The target was a dirigent protein from Mesangiospermae.

Target sequence: MATIFSIYLLFTLYYITFSTFYSTVSGIFCEEISEGIAIKRVEKRSHLHFYFHVVISGKKPSAVKIAGPPNSSAYGFGATMMMDDALTEGPEISSKLVGRAQGMYALAAQEDASLLMVMNLAFIEGTYNGSSISVVGRNPVFDDVREMPIVGGSGVFRFGRGYALAHTIWFDYNTGDATVEYNVYVAHY

Starting minibinder sequence: SDQEEQVKILEEEAKILKEELKEVKEYAKENGLENNKKVKKLIKEIEKILMFIIILLRMIGDN

The predicted pose of the binder on its target:
């Protein structure tokens, strides 16, 4: 009895010590999580609809130039803006705030009218508060509807993939103010 | 500089397009053409070009 109990205790202590030592000494940069999302998760598909407001006029513009074109470039190639634009539920800027578009856009074409958009759609509405969708895309401004891919997301939108459709519904030719309707279709878990 | 000259050209182009847009819209209103498909298409094309020039001026100009 006591001898058998002592042997089991020694094996238990040895196993615990050995396992702890290997974990501590080996150091792990990467560990596969094999019991992950693919086995137990159901893909959700969400449609988000909101209005994106560009505000150039007034005391608090929603975008600021952070880089001009190099002297050697023609036609504004390389010019870059930083933005923090309100996202609202309705088309009026006074509508319920649902998030902010935060990121950059640049003239990334030498011979056509297209912008590189790199932005996070950061949400504050309801259960989406603190979640975001990340967009990296080409915005050809002459098209009525512009499609840009979703490259990821955070929070509720982790592993998010999909696309955003941008449609300018209003533009002020004196100020550059605009309202852009967004329809975002995202697959996530 | 070349960039300052480009900005001046774009400002003049925007001014010209704003006046042309105004004139086309007034002509359409005076002649009952506001719903004509060809006239609406012309107006839309002018508006697109003007929008892009204003975006360019924002991104390359001082303001």
């Amino acid at each position: 009895m006591a001898t058998i109990f002592s042997i089991y205790l020694l094996f238990t202590l040895y196993y615990i010590t050995f396992s702890t030592f290997y974990s501590t000494v080996s150091g792990i940069f990467c560990e596969e999580i094999s019991e992950g999302i693919a086995i137990k998760r159901v893909e959700k598909r969400s449609h988000l609809h909101f209005y994106f407001h560009v505000v150039i006029s007034g005391k608090k513009p929603s975008a600021v130039k952070i880089a001009g074109p190099p002297n050697s470039s023609a036609y504004g190639f390389g010019a870059t803006m930083m933005m923090d634009d309100a996202l609202t539920e309705g088309p009026e800027i006074s509508s319920k705030l649902v998030g902010r578009a935060q990121g950059m856009y640049a003239l990334a074409a030498q011979e056509d009218a297209s912008l590189l958009m790199v932005m996070n759609l950061a949400f504050i509405e309801g259960t989406y508060n603190g979640s975001s969708i990340s967009v990296v895309g080409r915005n050809p401004v002459f098209d009525d509807v512009r499609e840009m891919p979703i490259v990821g997301g955070s929070g509720v939108f982790r592993f998010g993939r999909g696309y955003a459709l941008a449609h300018t519904i209003w533009f002020d030719y004196n100020t550059g103010d605009a309202t852009v309707e967004y329809n975002v279709y995202v697959a996530h878990y | 500089s070349d960039q300052e000259e480009q900005v001046k050209i774009l400002e003049e182009e925007a001014k010209i397009l704003k006046e042309e847009l105004k004139e086309v819209k007034e002509y359409a209103k005076e002649n009952g053409l506001e719903n004509n498909k060809k006239v609406k298409k012309l107006i839309k094309e002018i508006e697109k070009i003007l929008m892009f020039i204003i975006i360019l001026l924002r991104m390359i100009g001082d303001n």

All structures and binding outcomes described here were computed, not measured.

The first mutant had tyrosine in place of Lys44 and phenylalanine in place of Ile60, both in the binder's second helix. Lys44 had formed a salt bridge with target Asp144, and Ile60 had rested against target Gly76. Once these mutations were introduced, the predicted interaction weakened sharply, and the starting design remained the running best. No reliable pose emerged; lost charge pairing or added bulk could have been responsible.

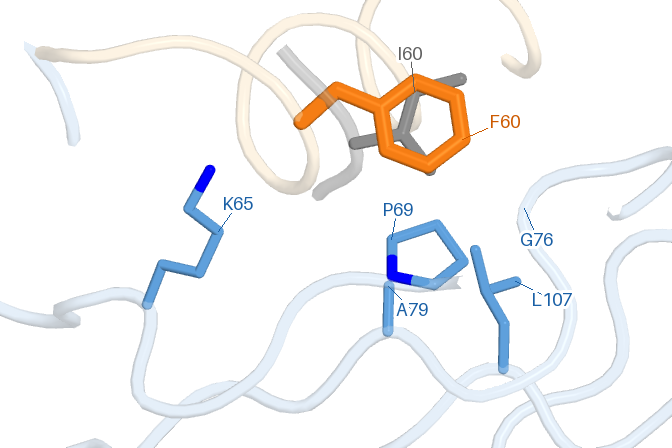
Phenylalanine (orange) in place of Ile60 (gray), with target residues including Pro69 and Gly76 in blue. Only one of the repeated predictions is pictured each time, with dashes for its possible hydrogen bonds; the text goes by what most predictions agree on, which may be fewer bonds.

Methionine in place of Ile49 altered a second-helix residue that only grazed target Phe142. Computationally, this mutant bound comparably to the running best, and it was not kept. Methionine likewise just brushed Phe142, suggesting a peripheral position.

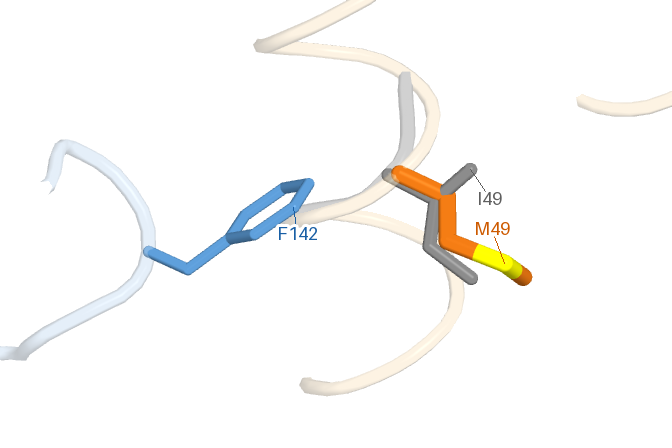
Methionine in place of Ile49, beside target Phe142.

Arginine in place of Lys18 came with phenylalanine in place of Met59. Lys18, in the first helix, had hydrogen-bonded to the backbone of target Tyr173; Met59, in the second, had nestled among target Ala79, Met81, Tyr105, Ala106, Leu107 and Leu115. The pair was predicted to make the binder less potent and was dropped. Arginine added a hydrogen bond to target Asn174, while phenylalanine lost Ala106. The rigid ring may have fitted less well, though neither mutation was isolated here.

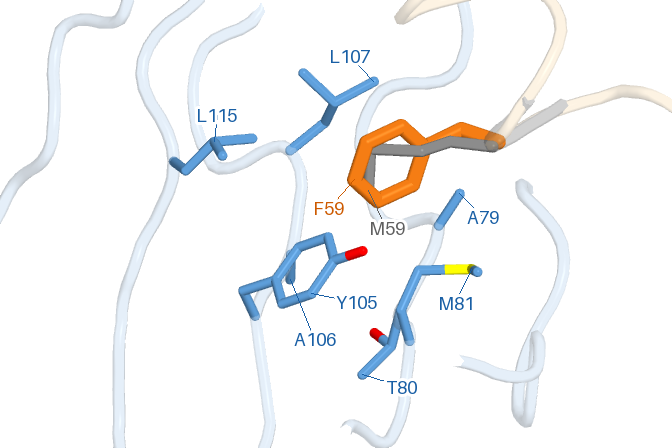
Phenylalanine in place of Met59, among target Met81, Tyr105 and Leu107.

Another mutant carried valine in place of Glu47 and tryptophan in place of Phe52. From the second helix, Glu47 had touched target Tyr173, and Phe52 target Leu107, Ala113, Val141 and Phe142. Relative to the running best, modelled binding deteriorated. Valine still met Tyr173, while tryptophan reached target Tyr75 and Asp112 but left Val141, perhaps because its larger ring shifted the helix.

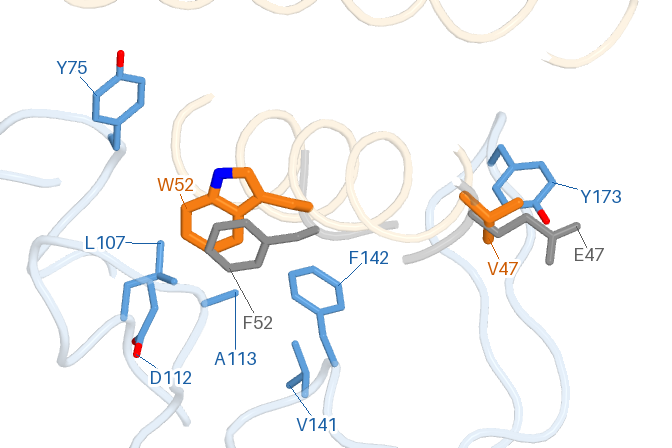
Tryptophan in place of Phe52 and valine in place of Glu47, with target Tyr75, Phe142 and Tyr173.

Tyrosine in place of Gln6 changed a first-helix residue that had hydrogen-bonded to the backbone of target Tyr75. When the binder took on this mutation, its predicted engagement was enhanced, and the mutant became the running best. The new ring lay against Tyr75, probably burying more surface than glutamine had.

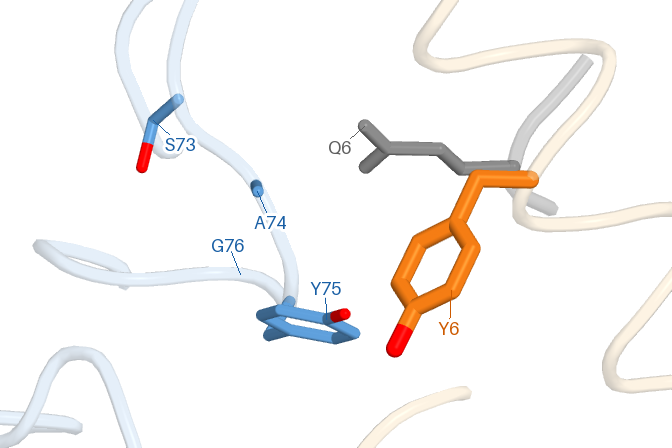
Tyrosine in place of Gln6, near target Ala74 and Tyr75.

With Tyr6 retained, the second helix received valine in place of Leu50 and histidine in place of Leu56. These leucines had contacted target Tyr173 and Leu107, respectively. What followed was a large impairment of computed binding. Both contacts survived, and histidine hydrogen-bonded to the backbone of target Tyr75, but binder Met51 lost target Val141 and binder Phe52 lost Leu107. The new bond apparently could not offset poorer nonpolar packing.

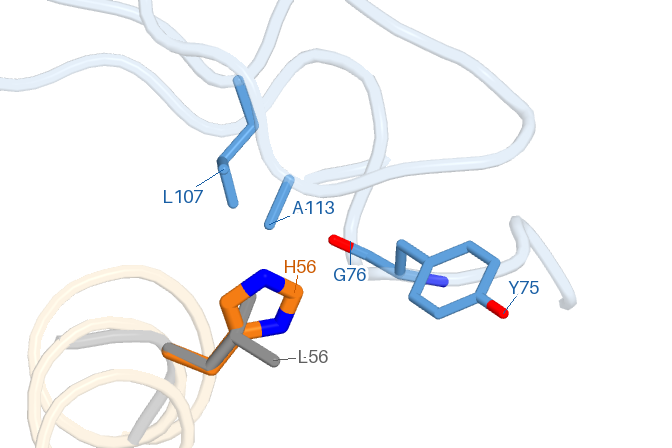
Histidine in place of Leu56, with target Tyr75 and Leu107.

Leucine in place of Met51 was paired with aspartate in place of Met59. Met51, midway along the second helix, had touched target Val141 and Phe171, and Met59 had occupied the pocket around target Leu107. With both introduced, the predicted interaction weakened greatly. No dependable pose was found; a charge in that largely nonpolar pocket was the likelier cause.

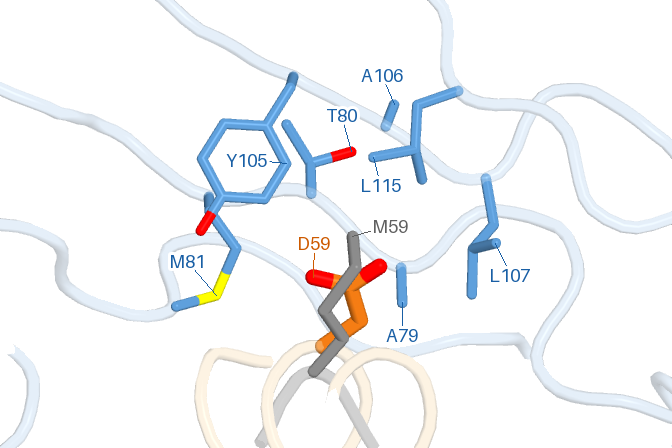
Aspartate in place of Met59, laid onto the earlier design's pose near target Met81 and Leu107.

Glutamate in place of Leu50 put a charge where leucine had leaned on target Tyr173. Computationally, this mutant bound unfavorably compared with the running best. Glutamate still reached Tyr173, but presumably covered its ring less well than a hydrocarbon side chain.

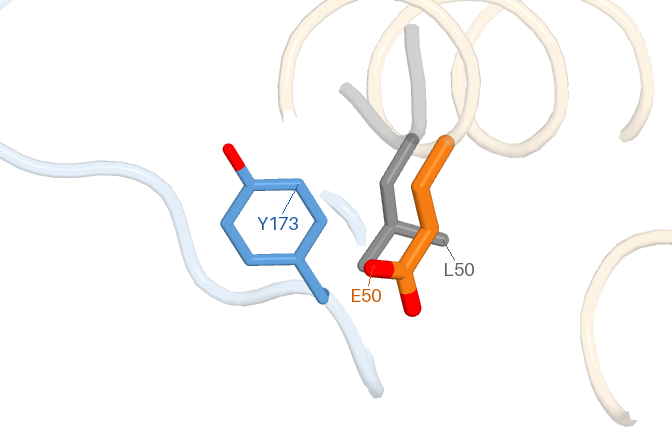
Glutamate in place of Leu50, beside target Tyr173.

Isoleucine in place of Glu47 altered another neighbor of target Tyr173. The mutation was predicted to render the binder less potent. Isoleucine made no lasting target contact, and binder Lys18 lost its hydrogen bond to Tyr173. A side chain branched near the backbone may have lacked the necessary reach or orientation, although valine had kept the contact in the earlier pair.

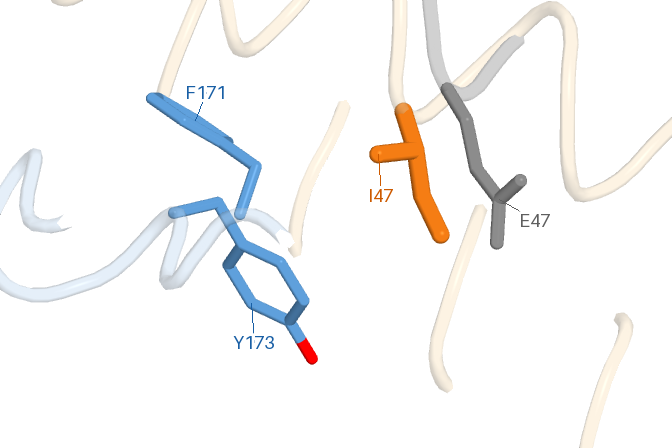
Isoleucine in place of Glu47, with target Phe171 and Tyr173.

Phenylalanine in place of Lys18 removed a side chain that, in the running best, lay along target Tyr173 and hydrogen-bonded to its backbone and to target Asn174. Predicted binding persisted about unchanged, and lysine was kept. Phenylalanine still pressed against Tyr173, so ring packing may have compensated for the lost bonds.

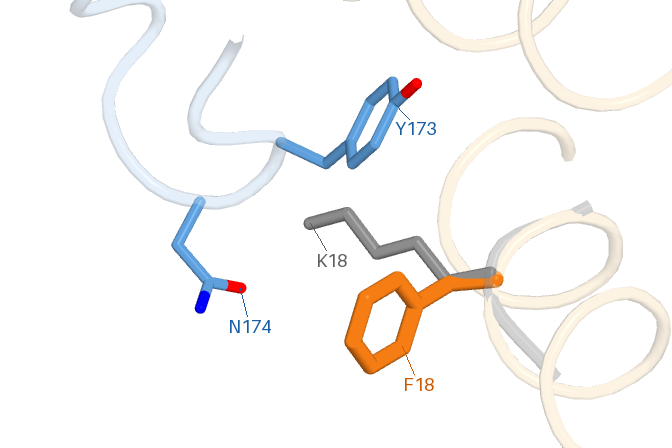
Phenylalanine in place of Lys18, with target Tyr173 and Asn174.

Methionine in place of Lys48 accompanied aspartate in place of Met59, the pocket residue. Lys48, in the second helix, had touched target Phe142, hydrogen-bonded to its backbone and formed a salt bridge with target Asp144. When the binder took on both, its expected engagement was severely impaired. The complex could not be modelled with confidence, which again cast suspicion on Asp59 without isolating it.

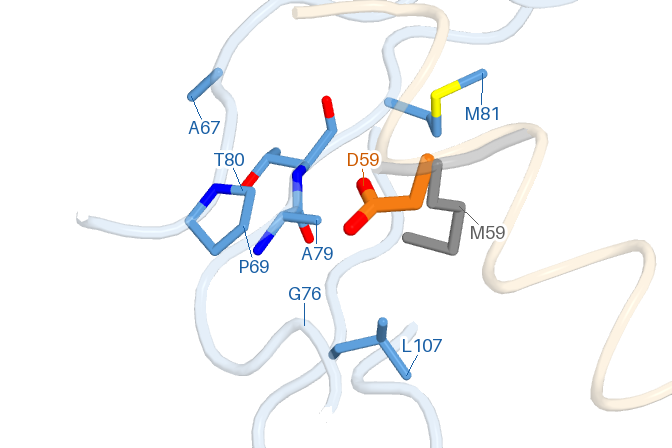
Aspartate in place of Met59, laid onto the earlier design's pose near target Ala79 and Met81.

The binder was next changed only by phenylalanine in place of Met59, whose flexible chain had filled the pocket around target Leu107. A large impairment of predicted binding followed. The ring kept most pocket contacts but again lost target Ala106, and binder Phe52 slipped off Leu107. Shape, as well as hydrophobicity, seemed to matter here.

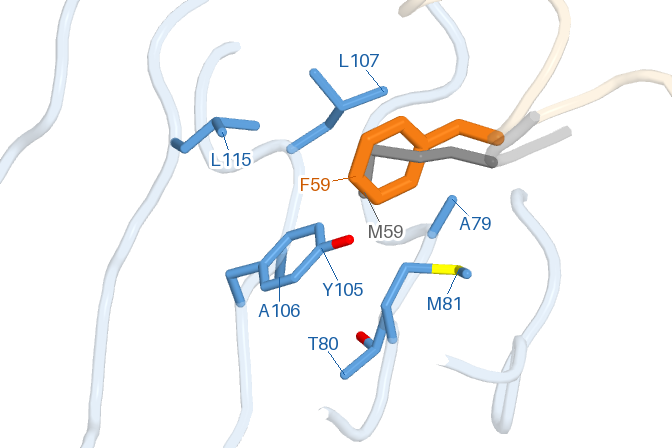
Phenylalanine in place of Met59, with target Ala106, Leu107 and Leu115.

Phenylalanine in place of Lys18, the partner of target Tyr173 and Asn174, returned alongside phenylalanine in place of Arg58. Late in the second helix, Arg58 had touched target Ile56 and hydrogen-bonded to the backbones of target Asn174 and Thr175. Once both were introduced, the modelled interaction weakened drastically, leaving no trustworthy pose. Because Phe18 alone had been tolerated, Phe58 or the combination was probably responsible.

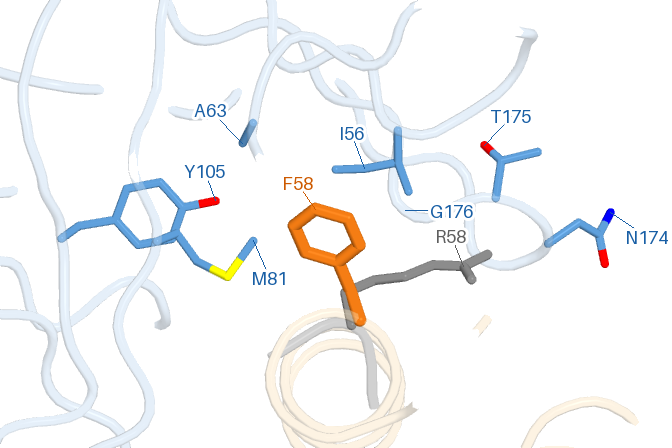
Phenylalanine in place of Arg58, with target Ile56, Asn174 and Thr175.

Lysine in place of Leu50 brought a positive charge to the contact with target Tyr173. Computationally, this mutant bound far less favorably than the running best and had no well-defined pose. With both charges disfavored, the position appeared to need a nonpolar side chain.

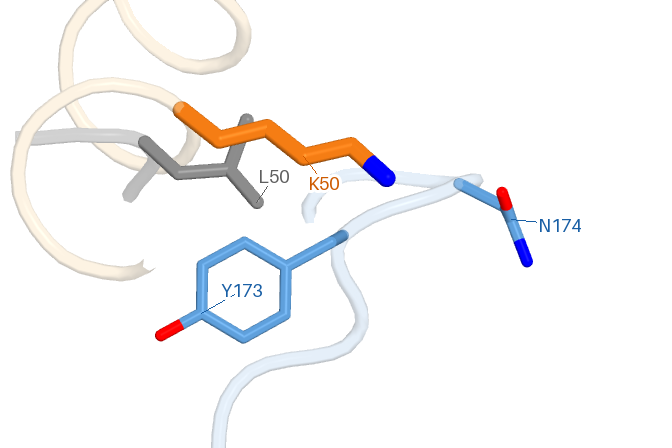
Lysine in place of Leu50, with target Tyr173 and Asn174.

Histidine in place of Met51 was combined with glutamine in place of Leu56. Methionine had contacted target Val141 and Phe171, and leucine target Leu107. The mutations were predicted to leave the binder much less potent. Histidine kept Phe171 but exchanged Val141 for target Thr168, while glutamine moved from Leu107 to target Ala113. Polar groups probably suited these hydrophobic surfaces poorly.

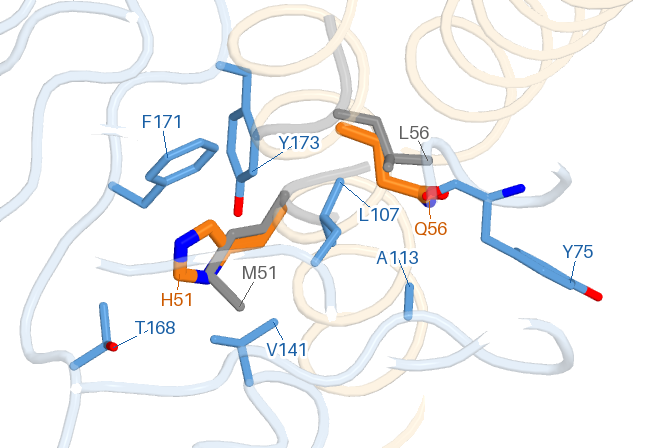
Histidine in place of Met51 and glutamine in place of Leu56, with target Leu107, Val141 and Phe171.

Isoleucine in place of Leu57 came with isoleucine in place of Arg58. Leu57 had made no persistent target contact, whereas Arg58 had met target Ile56 and the backbone at Asn174 and Thr175. Relative to the running best, predicted binding improved, and both mutations were carried forward. Ile57 also lacked a steady contact, while Ile58 sat against target Ile56 and Gly176. Compact nonpolar packing may have outweighed the lost hydrogen bonds, though neither mutation was tested alone.

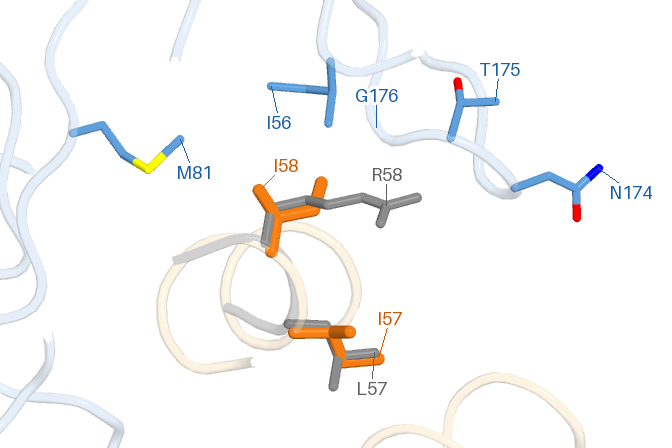
Isoleucine in place of both Arg58 and Leu57, with target Ile56 and Gly176.

Glutamine in place of Glu47 was joined by isoleucine in place of Phe52. Glu47 had touched target Tyr173, and Phe52 target Leu107, Ala113 and Phe142. When the binder took on both, its predicted engagement was enhanced, making this the running best. Glutamine retained Tyr173 and isoleucine only Phe142, but binder Ile55, Leu56 and Met59 gained target Val141, Tyr75 and Thr80, respectively. A smaller residue at position 52 may have let the helix settle, although removing the charge at 47 could also have helped.

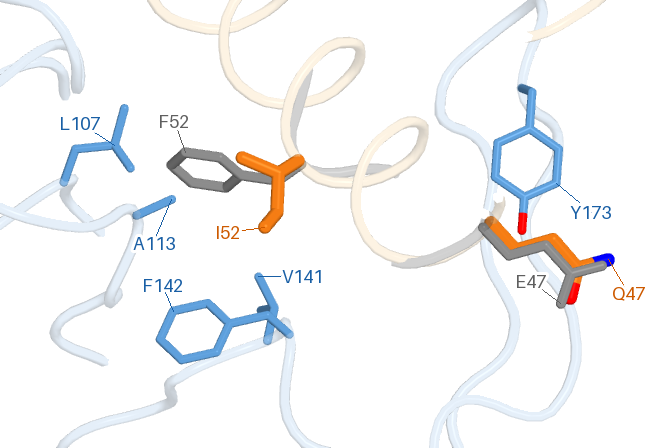
Isoleucine in place of Phe52 and glutamine in place of Glu47, with target Phe142 and Tyr173.

That mutant, carrying Tyr6, Gln47, Ile52, Ile57 and Ile58, was the best overall. It was predicted to bind far better than the starting design, with a confidently modelled interface.

Final sequence: SDQEEYVKILEEEAKILKEELKEVKEYAKENGLENNKKVKKLIKEIQKILMIIIILIIMIGDN

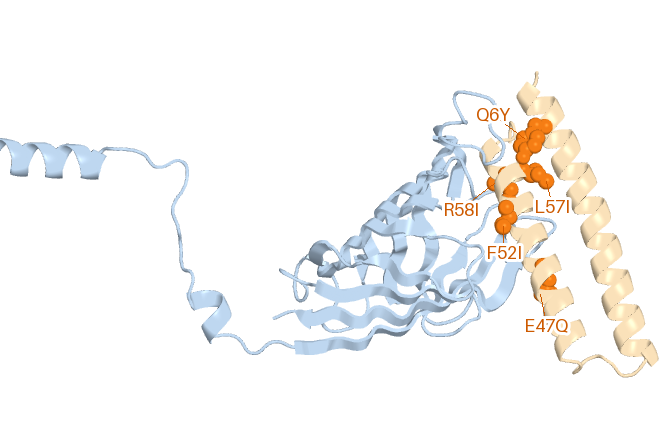
The final complex, with the target pale blue, the binder pale orange and the mutated side chains as orange spheres.

The predictions favored a largely nonpolar face on the binder's second helix. Flexible Met59 filled the pocket lined by target Met81, Tyr105 and Leu107, with binder Leu56 alongside. Binder Met51, Ile54 and Ile55 covered target Phe171, while Leu50, Gln47 and Lys18 surrounded target Tyr173, with position 18 also tolerating phenylalanine. In the first helix, tyrosine was preferred at position 6, beside the target loop at Ala74 and Tyr75. Paired mutations suggested compact aliphatic residues at 52 and 58, facing target Phe142 and Ile56, and glutamine at 47.

The predictions argued against a charge at binder position 50, phenylalanine at 59 and isoleucine at 47. Less certainly, because the mutations came in pairs, they also disfavored aspartate at 59, polar residues at 51 and 56, and bulky rings at 52, 58 and 60.